# Mutating a minibinder against a LysR family substrate-binding protein

The target is a LysR family transcriptional regulator substrate-binding protein from Burkholderiales.

Target sequence: QIAVLTSHETLTRLADGTLDIGLVALPQPPAAGLVIKPWRRDPVMAFVPAHWRCPARLTPEWLAAQPLILNDATTRLSRLTAEWFATAGHHPVPRIQLNYNDAIKSLVAAGYGAALLPHEATTPLPDGRVVMRPLRPTLWRRLGIAHRAGYVERSTQHVLDALWNLRLA

Starting minibinder sequence: MDDKELIEILLILIEAYKDYFNKRDDDDKFNNVKPYFRKDKNGKILKFYMSNKNRALAIILDNLDDGRLKIRFYERDDNDEPKPIVQ

Every structure and every effect on binding reported here came from computation, not experiment.

## 1. Positions 1 and 71

Mutating the binder's methionine 1 to tyrosine and isoleucine 71 to tryptophan sharply lowered predicted binding relative to the starting design, the first baseline. Met1 had rested against target Arg95 and Ile96. Ile71, in a binder strand, had packed against target Ile96 and Leu98 and shared a backbone hydrogen bond with Gln97. The variant could not be placed reliably, perhaps because tryptophan crowded this strand pairing.

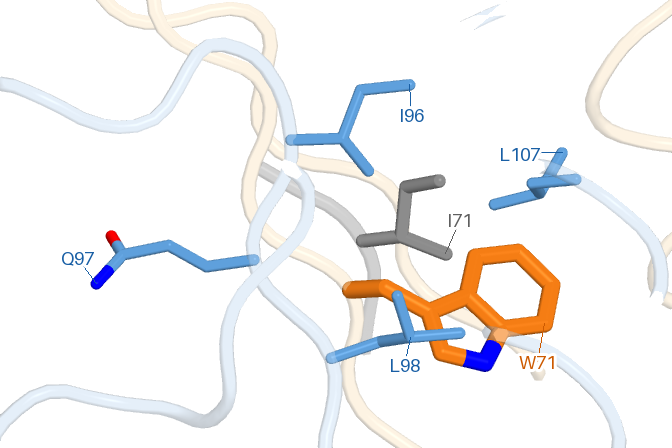
Isoleucine 71 to tryptophan near target Ile96, Gln97, Leu98 and Leu107, with the old side chain gray, the new one orange and target residues blue. Here and below, any dashes link polar atoms that lie close in one sampled model; the text follows the consensus of the predictions, so the two can differ.

## 2. Positions 1 and 71

Changing methionine 1 to lysine and isoleucine 71 to methionine was highly unfavorable for predicted binding. Again, no dependable complex emerged. Lysine may have been repelled by target Arg95, while flexible methionine lacked the branching near the backbone that suits isoleucine to a strand.

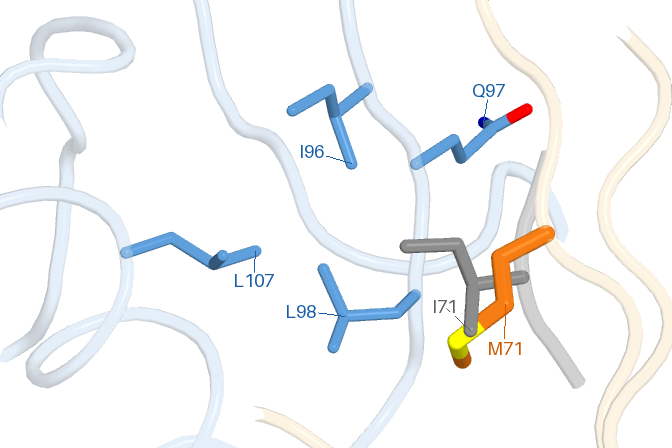
Isoleucine 71 to methionine near target Ile96, Gln97, Leu98 and Leu107.

## 3. Positions 8 and 68

The variant with glutamate 8 to isoleucine and arginine 68 to leucine was expected to bind on par with the baseline. Helical position 8 lost its hydrogen bond and most of its packing with target Tyr112, but binder Glu5 took up a hydrogen bond there. Strand position 68 shifted from target Val93 to Pro94 and Ile96. Binder Ile9 and Ala16 lost contact with target Leu107 and Ala103, respectively, so gains and losses may have canceled.

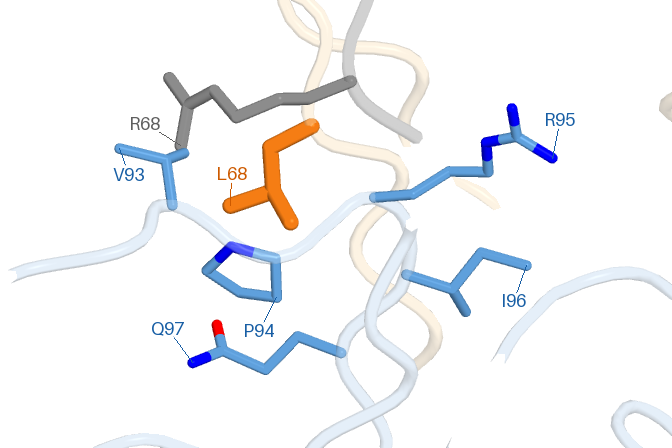
Arginine 68 to leucine beside target Val93 through Gln97.

## 4. Positions 8 and 13

Glutamate 8 to tyrosine with leucine 13 to phenylalanine seemed to hurt modelled binding badly. Glu8 had engaged target Tyr112, and Leu13 had lain against target Leu107. The new binding arrangement was uncertain, but the aromatic rings may have been too bulky for this helix face.

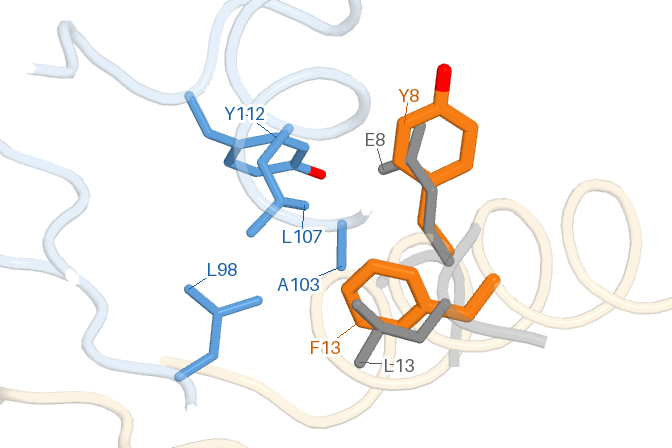
Leucine 13 to phenylalanine and glutamate 8 to tyrosine near target Leu98, Ala103, Leu107 and Tyr112.

## 5. Positions 70 and 86

With lysine 70 to threonine and valine 86 to serine, there was reason to expect weaker binding. Strand position 70 only grazed target Gln97 before and after, and loop position 86 had no lasting target contact in either form. Binder Glu5 even gained a salt bridge to target Arg95, so the contacts did not explain the decline.

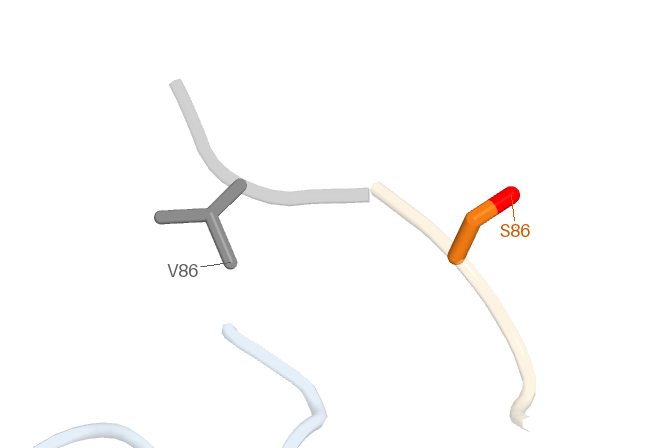
Valine 86 to serine, with the old binder overlaid on the new pose and no target residue near enough to draw.

## 6. Positions 16 and 69

For alanine 16 to tyrosine and leucine 69 to isoleucine, predicted binding got worse. Like leucine, Ile69 packed against target Ile96 and made backbone hydrogen bonds with Arg95 and Gln97. On the helix, Tyr16 traded alanine's contact with target Ala103 for packing and hydrogen bonds with Tyr100 and Asp102. Binder Phe73 meanwhile lost its packing against Tyr100, suggesting that the new ring displaced a useful contact.

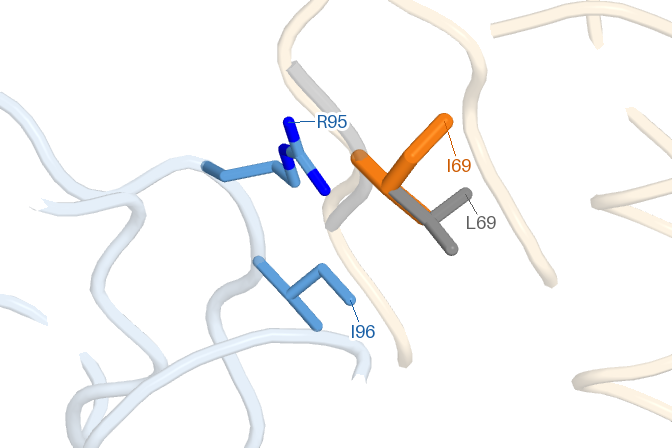
Leucine 69 to isoleucine beside target Arg95 and Ile96.

## 7. Positions 9 and 16

Combining isoleucine 9 to phenylalanine with alanine 16 to tyrosine sent predicted affinity steeply down. Ile9 had sat against target Leu107 and Tyr112, and Ala16 against Ala103. No trustworthy pose was found. Both variants containing Tyr16 had now fallen short, hinting at limited room there, although neither tested it alone.

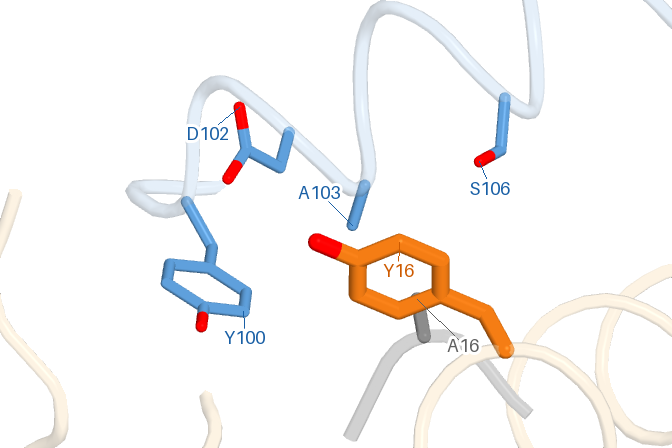
Alanine 16 to tyrosine near target Tyr100, Asp102, Ala103 and Ser106.

## 8. Positions 8 and 20

Glutamate 8 to isoleucine with tyrosine 20 to leucine was neutral for predicted binding. Ile8 again gave up the hydrogen bond to target Tyr112 and scarcely reached the ring. Leu20, further along the helix, packed against target Tyr100 as tyrosine had. Apparently neither the hydrogen bond at 8 nor an aromatic ring at 20 was essential.

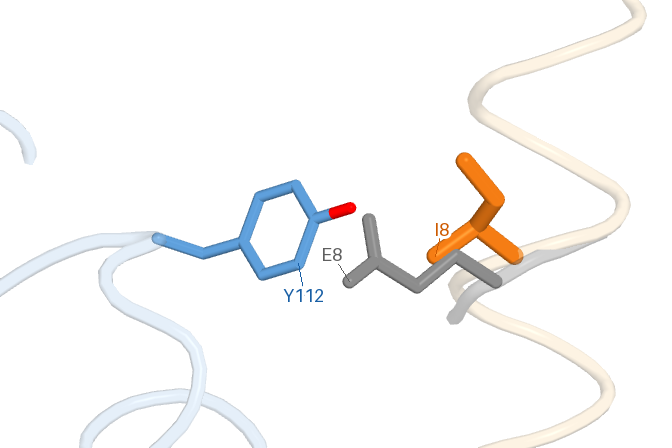
Glutamate 8 to isoleucine beside target Tyr112.

## 9. Positions 20 and 68

The variant with tyrosine 20 to arginine and arginine 68 to threonine was expected to bind more strongly than the baseline. Arg20 preserved the packing against target Tyr100. Where Arg68 had touched target Val93, Thr68 packed against Pro94 and hydrogen-bonded to its backbone. Threonine favors strands and carries a hydroxyl on a short side chain, which plausibly helped, though the credit could not be divided. Both mutations entered the baseline.

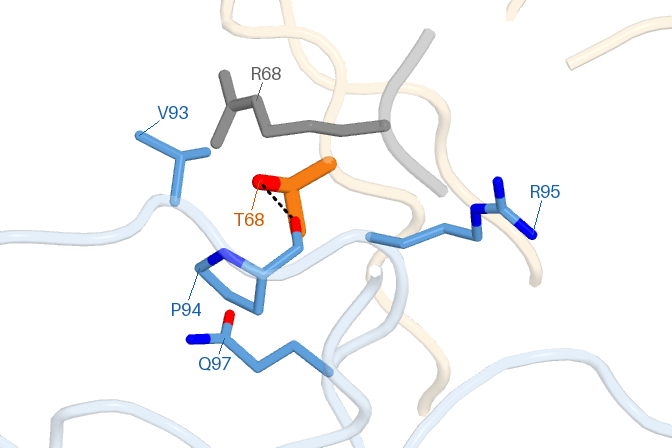
Arginine 68 to threonine near target Val93, Pro94, Arg95 and Gln97.

## 10. Positions 12 and 69

Isoleucine 12 to alanine with leucine 69 to asparagine appeared very harmful to predicted binding, and left the binder without a reliable placement. Ile12 had covered target Ser106, Leu107 and Tyr112, a patch that alanine was probably too small to fill. Asparagine would also have put a polar group where Leu69 met the hydrophobic target Ile96.

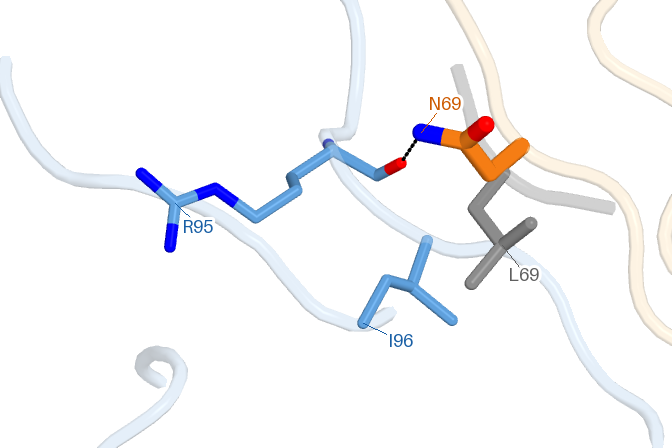
Leucine 69 to asparagine beside target Arg95 and Ile96.

## 11. Positions 68 and 71

Threonine 68 to aspartate with isoleucine 71 to leucine gave reason to expect much weaker binding. The complex could not be modelled with confidence. Aspartate, normally deprotonated, could not have replaced threonine as a hydrogen-bond donor to the backbone of target Pro94. Leucine, like tryptophan and methionine before it, lacked isoleucine's beta branch, which may matter against target Ile96 and Leu98.

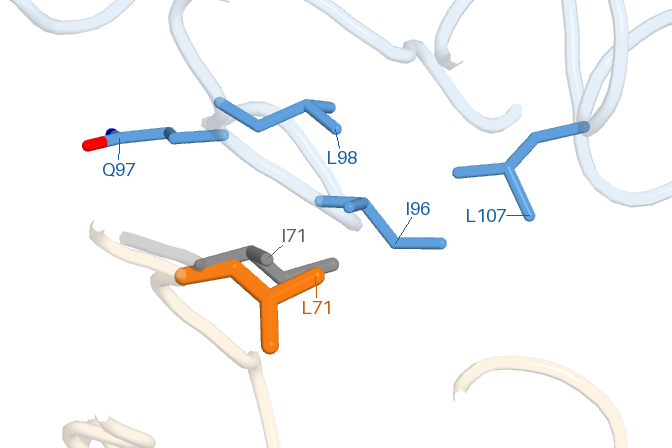
Isoleucine 71 to leucine near target Ile96, Gln97, Leu98 and Leu107.

## 12. Positions 85 and 86

With isoleucine 85 to leucine and valine 86 to phenylalanine, predicted binding stayed about where it was. In the binder's tail, position 85 let go of target Tyr100, while Phe86 packed against Asn99 and Tyr100, where valine had only brushed Asn99. Binder Leu13 also lost contact with target Leu107. The new packing perhaps just offset these losses.

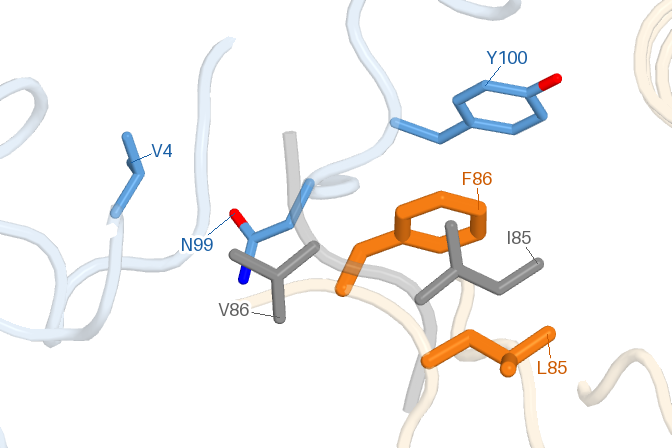
Valine 86 to phenylalanine and isoleucine 85 to leucine near target Val4, Asn99 and Tyr100.

## 13. Positions 8 and 87

Glutamate 8 to aspartate and glutamine 87 to asparagine left predicted affinity flat. Both shortened a side chain. Asp8 lost the hydrogen bond to target Tyr112 and hardly touched it. The terminal Gln87 had packed against target Tyr100 and hydrogen-bonded to Asn101 and Asp102, whereas Asn87 merely rested against Asn101. These exposed hydrogen bonds may have been worth little, since water competes for them.

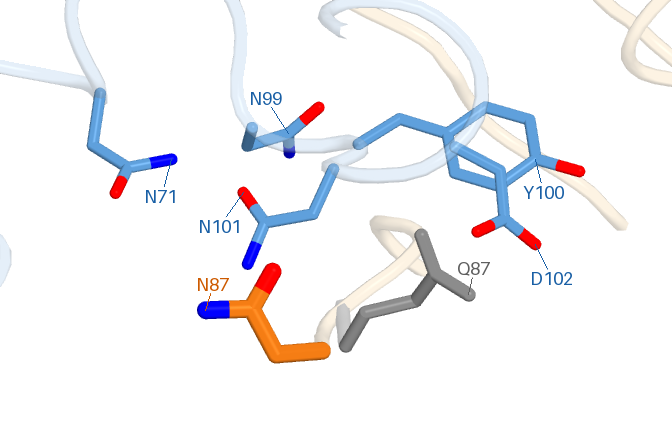
Glutamine 87 to asparagine near target Asn71 and Asn99 through Asp102.

## 14. Positions 8 and 85

Glutamate 8 to aspartate with isoleucine 85 to leucine was essentially neutral for modelled binding. Asp8 again fell short of bonding to target Tyr112, while Leu85 this time retained isoleucine's packing against target Tyr100. The tail seemed to accept either hydrophobic shape.

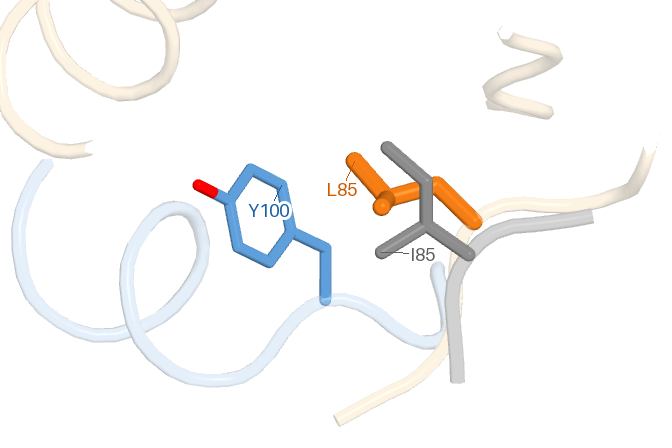
Isoleucine 85 to leucine beside target Tyr100.

## 15. Positions 12 and 82

The variant with isoleucine 12 to valine and proline 82 to tryptophan was predicted to bind better than the baseline. Val12 kept its packing against target Ser106 and Leu107 but no longer reached Tyr112. Strand position 82 had no persistent target contact before or after.

Elsewhere, binder Glu5 gained a salt bridge to target Arg95, and binder Gln87 gained a backbone hydrogen bond with Asn99 and packing against Asn101. Binder Glu8 released target Tyr112, and Ile9 released Leu107. The smaller valine may have let the helix settle differently, or tryptophan may have acted through the binder's fold. Both mutations were kept.

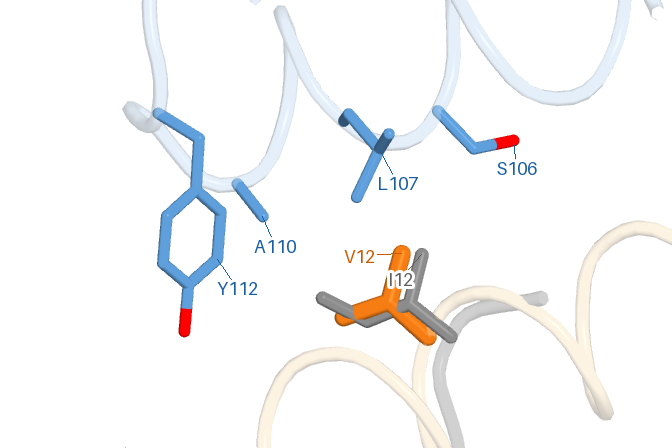
Isoleucine 12 to valine near target Ser106, Leu107, Ala110 and Tyr112.

## The resulting design

Variant 15 was the best overall, carrying isoleucine 12 to valine, tyrosine 20 to arginine, arginine 68 to threonine and proline 82 to tryptophan. Its interface was modelled with confidence, and its predicted binding was far stronger than that of the starting design.

Final sequence: MDDKELIEILLVLIEAYKDRFNKRDDDDKFNNVKPYFRKDKNGKILKFYMSNKNRALAIILDNLDDGTLKIRFYERDDNDEWKPIVQ

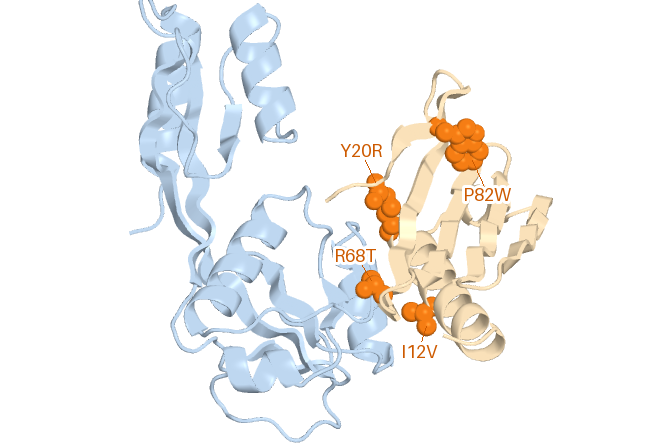
The final complex, with the target pale blue, the binder pale orange and the side chains that differ from the start as orange spheres.

## What the predictions favor

Because mutations always came in pairs, preferences at single positions remain inferences. The predictions favor a binder strand paired with the target's Arg95 to Gln97 backbone, with leucine at 69 and isoleucine at 71 covering target Ile96 and Leu98. They favor threonine at 68 to hydrogen-bond with target Pro94. Binder Met1 and Phe73 flank this pairing, against target Ile96 and Tyr100, respectively.

On the binder helix, they favor aliphatic side chains at 9, 12 and 13 against target Ser106, Leu107 and Tyr112, and a small alanine at 16 opposite Ala103. Positions 8, 20 and 85 to 87 appear more forgiving.

They argue against aromatic rings at 8, 9, 13 or 16, shrinking 12 to alanine, aspartate at 68, and replacing Met1, Leu69 or Ile71.